# Redesigning a Helical Minibinder for an Acyl Carrier Protein, Edit by Edit

The site posed a mixed chemical problem. Its center was greasy, built from isoleucine, leucine and valine side chains, but charged residues of both signs ringed it, and a serine and a threonine sat among them. A binder therefore had to fill the oily center while placing polar and charged groups where the rim could answer them.

The target was an acyl carrier protein from Alphaproteobacteria, a member of the family that carries growing acyl chains during fatty acid synthesis. The binder was a 94-residue helical minibinder. All structures and outcomes here were computed, not measured in the laboratory.

Target sequence: MAIADVNDILFKLSGIAAEHFGVAGLQLRESTTAADVPGWDSIAHIQLMLRVEEEFGIRFKTVEIGGVQNVGELARRVMDHLRQ

Starting binder sequence: SSAVDRYVLEAVGEYMDIFQAALELFRNYDDEEILEELEEIARRMIRETSRLYRAYEEYARRNGLDSRRILRLLEMMLDGFEELARLVERRRAQ

The predicted pose of the binder on its target:
């Protein structure tokens, strides 16, 4: 099983988010919240989660993505799904 | 994207707003009136999301459109409200 480490996941998430929000060079940290990124509202959030599902080949339960407080939590959810 | 796609995406955004607010209430309050309201909200949103899913699915089929992304978003919202309904029902049974 090839598990990406958190830095690999953050790098991929940053690329996905940069494209999604139209912010070139966006670098997400574990502490980054939706409030830190212009345009990260509710519709953008669920659309971003879909793009994350596609990129990593995973499927979220909606309750887990509805409560995500920061990118660190998101990265950990991705890691958890990849280890299953 | 089409005007229909835009309309559906805006509805998904509103559904996500409702879902997040409902989930917050569920996690922070345990009062019977709140649980009754949450159950009603979940049931109504399941019906509304299901209706929109079927309507969009038919629209996309009739127009030969790729519906995968929008239908998945609606499925995610339906899953969320269905799980909320189950969580509320379980807590009320305690």
């Amino acid at each position: 099983m090839a598990i990406a480490d958190v830095n690999d996941i953050l790098f991929k998430l940053s690329g996905i988010a940069a494209e999604h929000f139209g912010v070139a060079g966006l670098q997400l940290r574990e502490s980054t919240t939706a409030a830190d990124v212009p345009g990260w509202d509710s519709i953008a959030h669920i659309q971003l989660m879909l793009r994350v599902e596609e990129e990593f080949g995973i499927r979220f339960k909606t309750v887990e993505i509805g409560g995500v407080q920061n990118v660190g939590e998101l990265a950990r959810r991705v890691m958890d799904h990849l280890r299953q | 994207s089409s005007a229909v796609d835009r309309y559906v995406l805006e509805a998904v955004g509103e559904y996500m707003d409702i879902f997040q607010a409902a989930l917050e209430l569920f996690r922070n309050y345990d009062d019977e009136e709140i649980l009754e309201e949450l159950e009603e909200i979940a049931r109504r949103m399941i019906r509304e999301t299901s209706r929109l899913y079927r309507a969009y699915e038919e629209y996309a089929r009739r127009n030969g459109l790729d519906s995968r992304r929008i239908l998945r978003l609606l499925e995610m919202m339906l899953d969320g409200f269905e799980e909320l309904a189950r969580l509320v029902e379980r807590r009320r049974a305690q």

Two binder helices made the starting interface. On helix 1, Val12 and Met16 covered target Ile46, Asp17 and Gln20 hydrogen-bonded to target Ser42, and Phe19 lay against target Thr62 and Val63. On helix 3, Leu73, Met76 and Met77 covered target Ile46, while Arg69 and Arg72 formed salt bridges with target Glu54 and Glu53. Each variant below was built on the running best and replaced it only if the calculation favored it.

## G13W + R27V + M76Q

This variant put tryptophan at 13 and valine at 27 on helix 1, and glutamine at 76 on helix 3. It was strongly disfavored by the calculation, so the start remained the running best. Binder Gly13 and Arg27 had made only light contact with the target, but Met76 had covered target Ile46. The model did not place the variant reliably, so its new contacts are unknown. Polar glutamine probably suited the oily Ile46 less well than methionine, though the three effects cannot be separated.

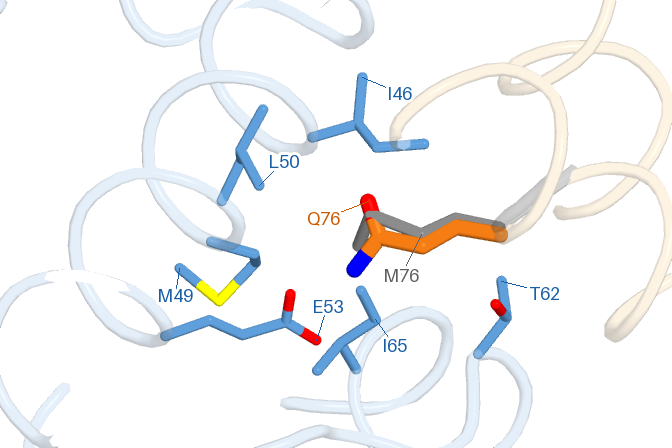
M76Q on the binder, old side chain gray and new one orange, laid onto the earlier design's pose near target Ile46, Leu50 and Ile65 in blue. Dashes in these pictures mark polar contacts in a single prediction; only those that persist from model to model count as bonds in the text.

## R72Y + L73A + D79P

All three substitutions fell on helix 3. The variant was predicted to bind far more weakly, and the start was kept. Binder Arg72 had paired with target Glu53 and lain along target Leu50 and Arg59; Leu73 had covered target Ile46, Gln47 and Leu50. Tyrosine carries no positive charge for Glu53, and alanine is much smaller than leucine, so losses at both places are a plausible cause. No dependable pose was available to test this.

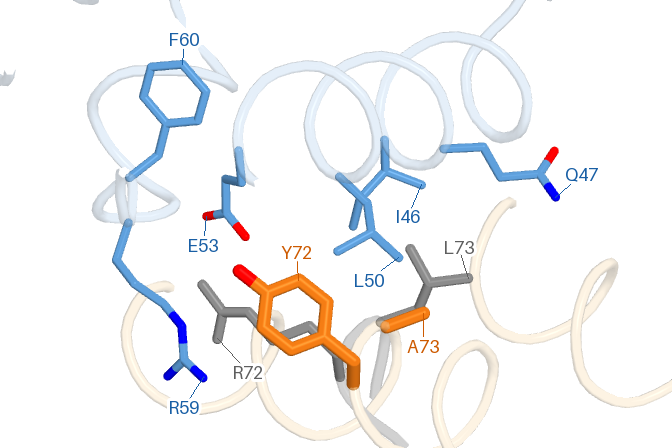
R72Y and L73A laid onto the earlier design's pose, with target Ile46, Gln47, Leu50, Glu53 and Arg59 among the residues drawn.

## F19Y + R72F + E75D

Here tyrosine replaced Phe19 on helix 1, while phenylalanine and aspartate entered helix 3 at 72 and 75. Predicted affinity decreased greatly, leaving the start in place. Binder Phe19 had rested against target Thr62 and Val63, and Glu75 had sat near target Arg59. Phe72 could offer grease to target Leu50 but no charge to target Glu53, which may have mattered. The variant's own placement was too uncertain to show which substitution did the harm.

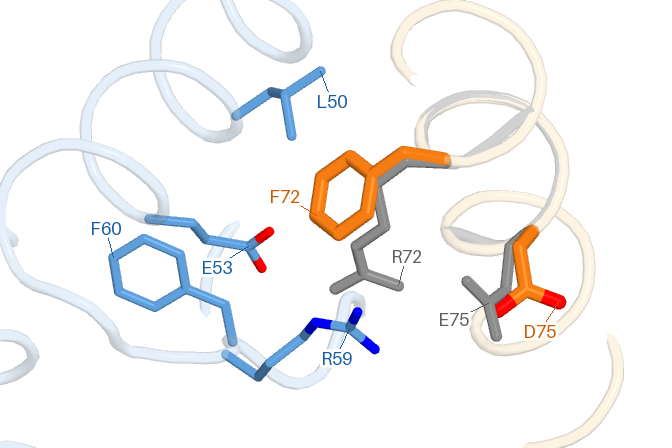
R72F and E75D laid onto the earlier design's pose, with target Leu50, Glu53, Arg59 and Phe60 drawn.

## M16K + L23I + D79Y

This variant placed lysine at 16 and isoleucine at 23 on helix 1, and tyrosine at 79 on helix 3. It was predicted to bind far more weakly than the start, which stayed the running best. Binder Met16 had nestled against target Ser42 and Ile46, and Leu23 against target Gly66. A charged lysine is a poor match for Ile46, a likely but unproven contributor. The new contacts could not be read with confidence.

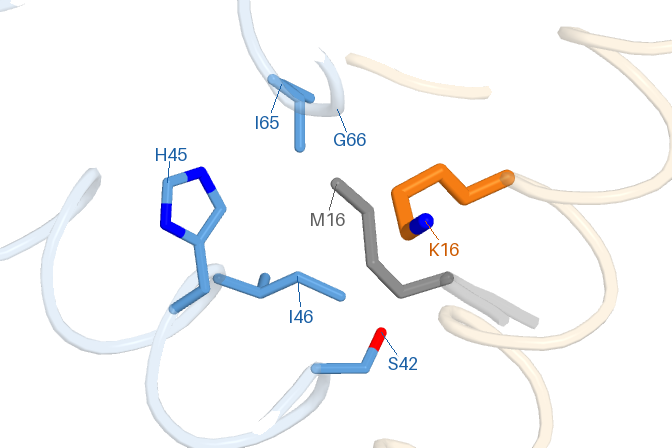
Close-up of M16K on the binder, with target Ser42, His45, Ile46, Ile65 and Gly66 drawn.

## L23R + L73A

Arginine replaced Leu23 on helix 1 and alanine replaced Leu73 on helix 3. The pair was predicted to diminish binding by a large margin, and the start was retained. This time the contacts could be followed. Binder Arg23 moved from target Gly66 to Val63, while Ala73 kept only a faint touch on target Leu50. Hydrogen bonds from binder Asp17 and Gln20 to target Ser42 also disappeared, although Met76 gained contact with target Thr62 and Ile65. Alanine's small size probably explains the thinner cover at 73, but not necessarily the whole decline.

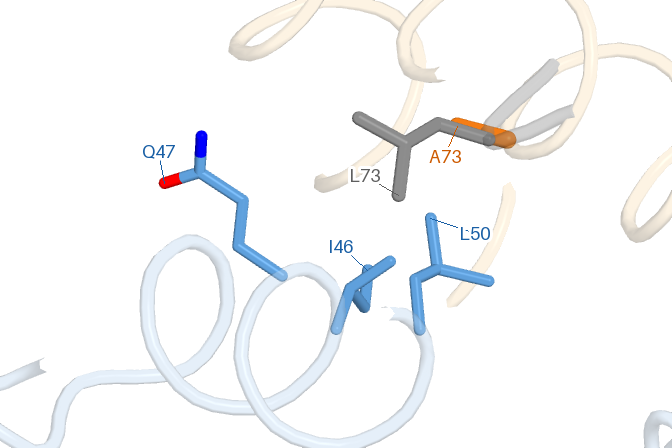
Close-up of L73A on the binder, with target Ile46, Gln47 and Leu50 drawn.

## R72M + L73Q + D79E

Helix 3 received methionine at 72, glutamine at 73 and glutamate at 79. The calculation disfavored the variant heavily, so nothing was carried forward. Methionine could not replace the charge that binder Arg72 had offered target Glu53, and glutamine put a polar group where Leu73 had met target Ile46 and Leu50. Both changes ran against the local chemistry, a reasonable inference that the unreliable pose could neither confirm nor divide between them.

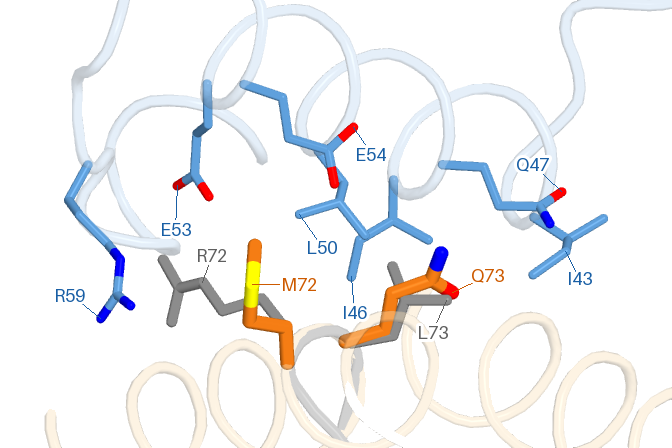
R72M and L73Q laid onto the earlier design's pose, with target Ile46, Gln47, Leu50, Glu53 and Arg59 among the residues drawn.

## M16L + R69E + L73W

Leucine took position 16 on helix 1, and glutamate and tryptophan took 69 and 73 on helix 3. Predicted affinity fell far below that of the start, which remained the running best. Binder Arg69 had formed a salt bridge with target Glu54; Glu69 would instead bring like charge toward it, a probable penalty. The roles of Leu16 and the bulky Trp73 stayed unclear, because no trustworthy arrangement emerged.

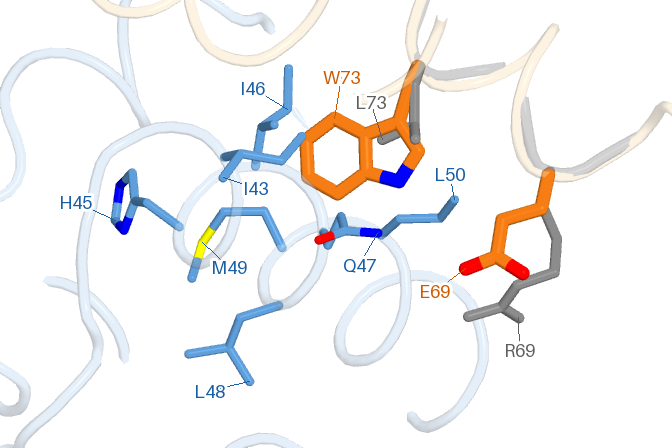
L73W and R69E laid onto the earlier design's pose, with target Ile43, Ile46, Gln47 and Leu50 among the residues drawn.

## R43E + L73A + M76L

One substitution lay on helix 2, where Arg43 had no steady target contact; the others put alanine at 73 and leucine at 76 on helix 3. The variant was predicted to bind more weakly, a plain decline, and the start was kept. Binder Ala73 only brushed target Ile46 and Leu50. Leu76 kept its backbone hydrogen bond to target Thr62 but shifted its side chain from Ile46 to Ile65. Binder Met16 and Gln20 lost contacts with target Ser42, and Met77 left Ile46. The thinner cover over Ile46 may have outweighed new hydrogen bonds from Arg72 to the backbone of target Phe60 and from Gly80's backbone to Thr62.

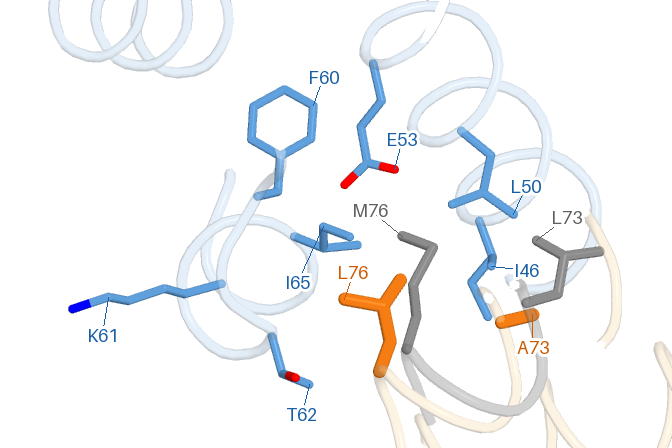
Close-up of M76L and L73A on the binder, with target Ile46, Leu50, Thr62 and Ile65 among the residues drawn.

## L23M + L73I + D79E

Methionine replaced Leu23 on helix 1; isoleucine and glutamate entered helix 3 at 73 and 79. The calculation ranked this variant far below the start, which was retained. Binder Ile73 still covered target Ile46 and Leu50 but left Gln47, and Met23 only skimmed target Val63. Further off, Val12 lost target Ile46, and Met16 and Gln20 lost target Ser42. Met76 gained target Thr62 and Ile65. The substituted residues changed contacts only modestly, so they do not account clearly for so large a drop.

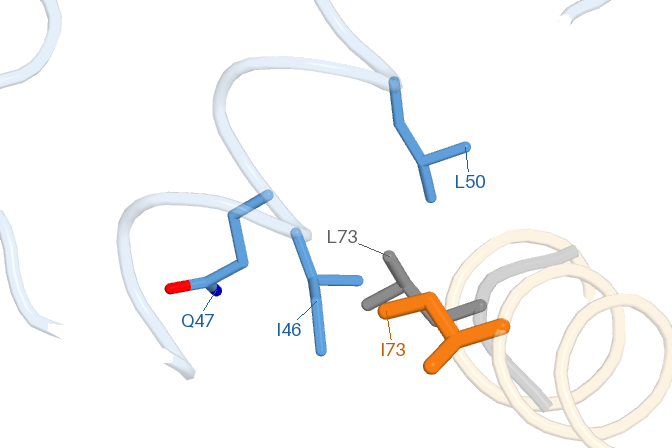
Close-up of L73I on the binder, with target Ile46, Gln47 and Leu50 drawn.

## R27H + D79A

Histidine replaced Arg27 on helix 1 and alanine replaced Asp79 on helix 3. Although both sites lay at the edge, the pair was predicted to bind far more weakly, and the start stayed. Binder Arg27 had lightly met target Val63 and Gly67, and Asp79 had lightly met target Thr62; neither replacement held steady contact. Binder Asp17 and Gln20 also lost their hydrogen bonds to target Ser42. These losses fit the direction of the result, but not obviously its size.

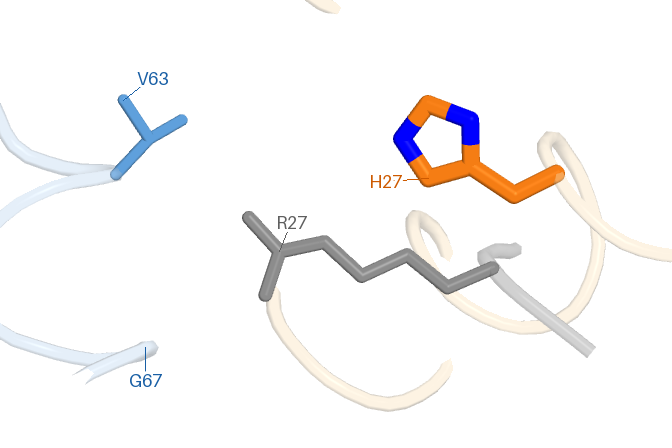
Close-up of R27H on the binder, with target Val63 and Gly67 drawn.

## R72Q + D79E

Both substitutions lay on helix 3, glutamine at 72 and glutamate at 79. The variant was strongly disfavored by the calculation and was not carried forward. Binder Gln72 still rested on target Leu50 but lost target Arg59 and the salt bridge with target Glu53. Glu79 gained a hydrogen bond to target Thr62. Glutamine is neutral, so the missing charge pair is a likely part of the cost, although D79E was present too.

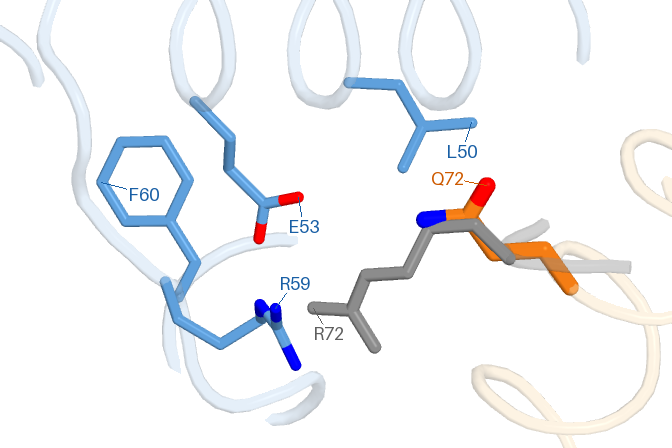
Close-up of R72Q on the binder, with target Leu50, Glu53, Arg59 and Phe60 drawn.

## L9D + G13F + M76Y

Aspartate and phenylalanine entered helix 1 at 9 and 13, and tyrosine entered helix 3 at 76. Binding was predicted to be far weaker than for the start, which remained the running best. Binder Leu9 had lightly touched target Ile43 and Gln47, and Met76 had covered target Ile46. Aspartate's charge was probably unwelcome beside Ile43. With no settled pose, the contributions of the two added aromatic rings could not be judged.

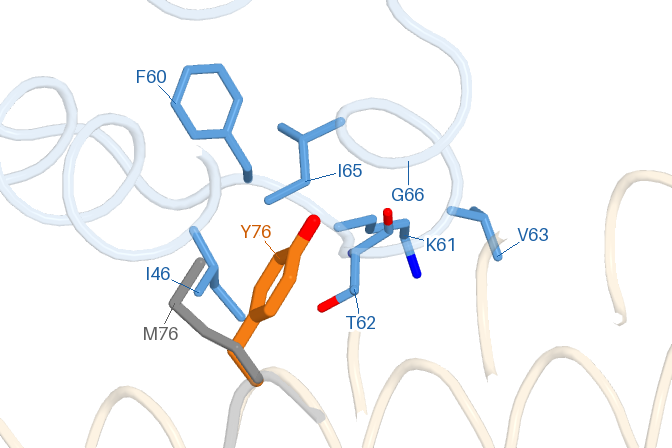
M76Y laid onto the earlier design's pose, with target Ile46, Thr62, Val63 and Ile65 among the residues drawn.

## L23Y + G80K

Tyrosine replaced Leu23 on helix 1, and lysine replaced Gly80 on helix 3. The pair was predicted to diminish binding greatly, and the start was kept. Binder Leu23 had sat against target Gly66, while Gly80 had lightly met target Thr62. Both newcomers were larger, so crowding is possible, but the model gave no firm placement in which to see it.

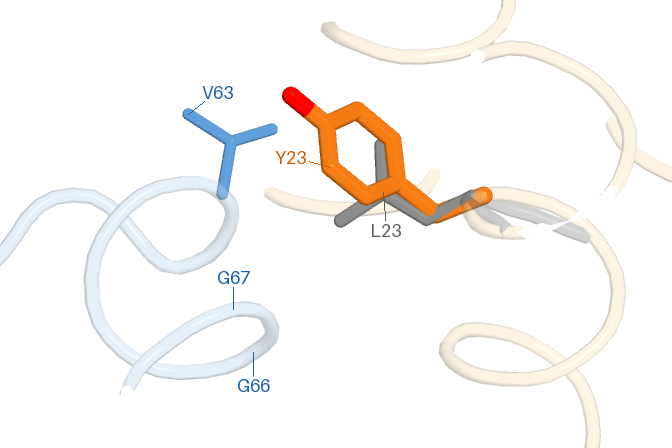
L23Y laid onto the earlier design's pose, with target Val63, Gly66 and Gly67 drawn.

## D17S + R27S + R72P

Serine replaced Asp17 and Arg27 on helix 1, and proline replaced Arg72 on helix 3. Predicted affinity decreased by a wide margin, leaving the start unchanged. Binder Ser17 merely approached target Ser42 without the earlier hydrogen bond, while Ser27 and Pro72 held no steady target contact. The salt bridge to target Glu53 was therefore gone, as proline has no charge to offer. That probably hurt, but the substitutions at 17 and 27 were not tested separately.

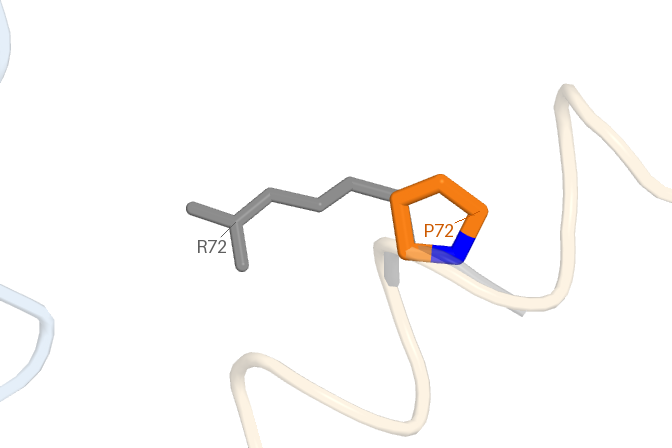
R72P shown with the old binder laid onto the new pose; no target residue is close enough to be drawn.

## L9W + M16F + L73A

Tryptophan and phenylalanine entered helix 1 at 9 and 16, while alanine replaced Leu73 on helix 3. This variant was predicted to bind more tightly than the start and became the running best. Binder Trp9 covered target Ile43, Gln47 and Leu50, where Leu9 had made only slight contact. Phe16 kept target Ser42 and Ile46 and added His45, Ile65 and Gly66. Ala73 retained only light contact, and Gln20 lost its hydrogen bonds to Ser42 and Gly66. The larger aromatic surfaces on helix 1 probably compensated, though the three substitutions were judged together.

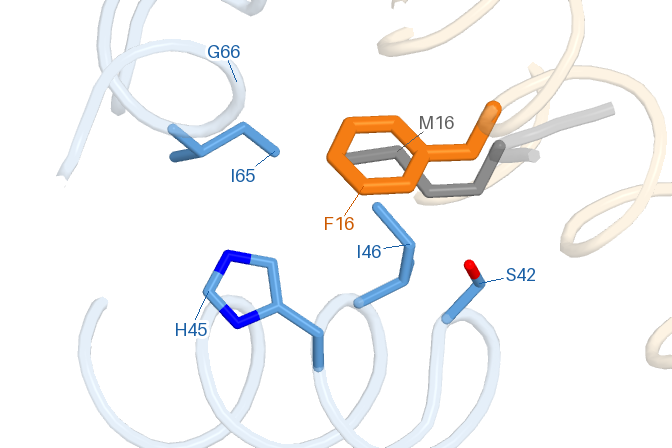
Close-up of M16F on the binder, with target Ser42, His45, Ile46, Ile65 and Gly66 drawn.

## W9P + D17N + M76F

Built on the new running best, this variant put proline at 9 and asparagine at 17 on helix 1, and phenylalanine at 76 on helix 3. It was predicted to bind far more weakly, so Trp9, Asp17 and Met76 stayed. Binder Pro9 only grazed target Ile43, losing Gln47 and Leu50. Asn17 kept the hydrogen bond to target Ser42, and Phe76 touched target Ile46, Thr62 and Ile65. The clearest local loss was at 9, where proline is much smaller than tryptophan, but the combination prevents a firm assignment.

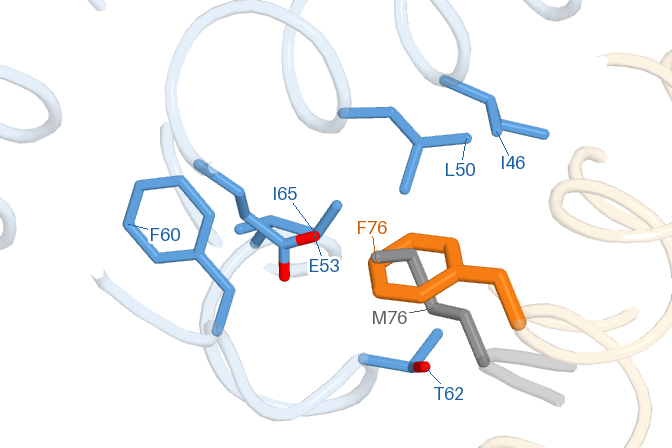
Close-up of M76F on the binder, with target Ile46, Leu50, Thr62 and Ile65 among the residues drawn.

## Q20V + M76L

Valine replaced Gln20 on helix 1, and leucine replaced Met76 on helix 3. The calculation favored the pair, which became the running best. Binder Val20 touched target Gly66 as lightly as Gln20 had. Leu76 kept both the backbone hydrogen bond to target Thr62 and the cover over Thr62 and Ile65. Gly80 gained a backbone hydrogen bond to Thr62, while Trp9 lost target Leu50. The contacts changed too little to explain the gain with confidence.

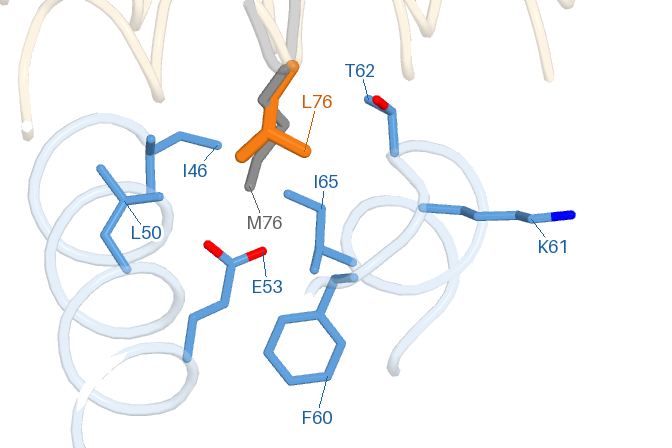
Close-up of M76L on the binder, with target Ile46, Leu50, Thr62 and Ile65 among the residues drawn.

## F16Y + R69M

Tyrosine replaced Phe16 on helix 1, and methionine replaced Arg69 on helix 3. Predicted affinity was essentially unchanged, so the running best kept Phe16 and Arg69. Binder Tyr16 preserved all of phenylalanine's target neighbors and added a hydrogen bond to the backbone of target Ile65. Met69 still lay on target Leu50 but gave up the salt bridge with target Glu54, along with the nearby like charge of target Arg51. These gains and losses may have balanced.

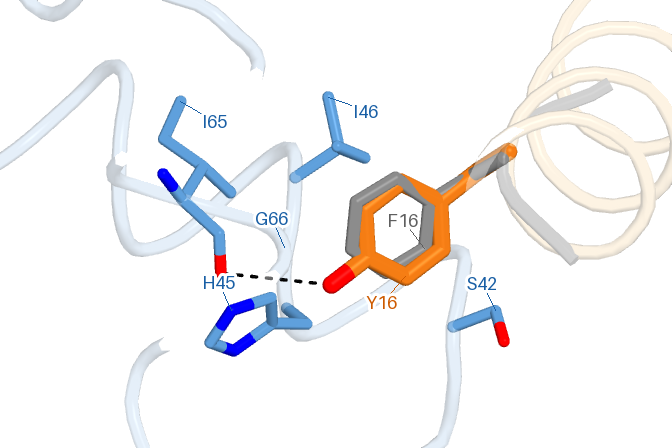
Close-up of F16Y on the binder, with target Ser42, His45, Ile46, Ile65 and Gly66 drawn.

## W9E + L76M

Glutamate replaced Trp9 on helix 1, and methionine returned to position 76 on helix 3. The variant was predicted to bind far more weakly, and the running best was retained. Binder Glu9 only skimmed target Ile43 and Gln47, which Trp9 had covered. Met76 kept the backbone hydrogen bond to target Thr62 and reached Leu50 and Ile65, but Gly80's backbone bond to Thr62 vanished. A charged, smaller side chain was probably a poor substitute for tryptophan beside Ile43, though L76M was not tested alone here.

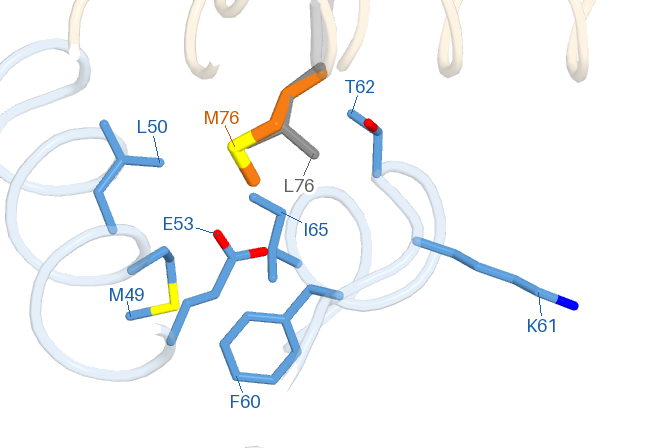
Close-up of L76M on the binder, with target Leu50, Thr62 and Ile65 among the residues drawn.

## The final design

The overall best by prediction was the variant that added Q20V + M76L to L9W + M16F + L73A. It was computed to bind more tightly than the start; whether it binds in reality is unknown.

Final binder sequence: SSAVDRYVWEAVGEYFDIFVAALELFRNYDDEEILEELEEIARRMIRETSRLYRAYEEYARRNGLDSRRILRALELMLDGFEELARLVERRRAQ

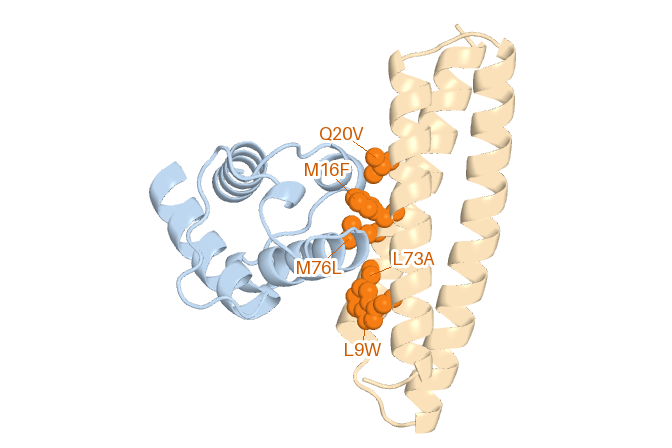
The whole final complex, target pale blue and binder pale orange, with side chains that differ from the start as orange spheres.

## What this target wants from a binder

The predictions favored broad, greasy contact from helix 1. Position 9 suited tryptophan against target Ile43 and Gln47; aspartate, proline and glutamate there all appeared in much weaker variants, always with other changes. Position 16 suited an aromatic ring over target Ile46 and Ile65. Phenylalanine and tyrosine both served, whereas the variants with lysine or leucine fared badly.

On helix 3, arginine at 72 was the safest choice, joining target Glu53 by charge and Leu50 by contact. Every replacement tried there removed the positive charge and came in a far weaker variant, though never alone. Arginine at 69 could pair with target Glu54, but methionine was tolerated alongside F16Y, so that charge may be less critical. Glutamate there is best avoided.

Position 76 favored a flexible, greasy side chain near target Thr62 and Ile65. Leucine and methionine both appeared in favored designs, while glutamine, tyrosine and phenylalanine appeared only in weaker ones. Position 73 depended on its surroundings: alanine accompanied losses in the original setting, yet was accepted beside Trp9 and Phe16.

At the edges, caution was the better guide. Changes at 23, 27 and 79 came only in weaker variants, but their partners obscure the cause. Keeping Asp17 near target Ser42 also seems prudent, although its own contribution was never isolated.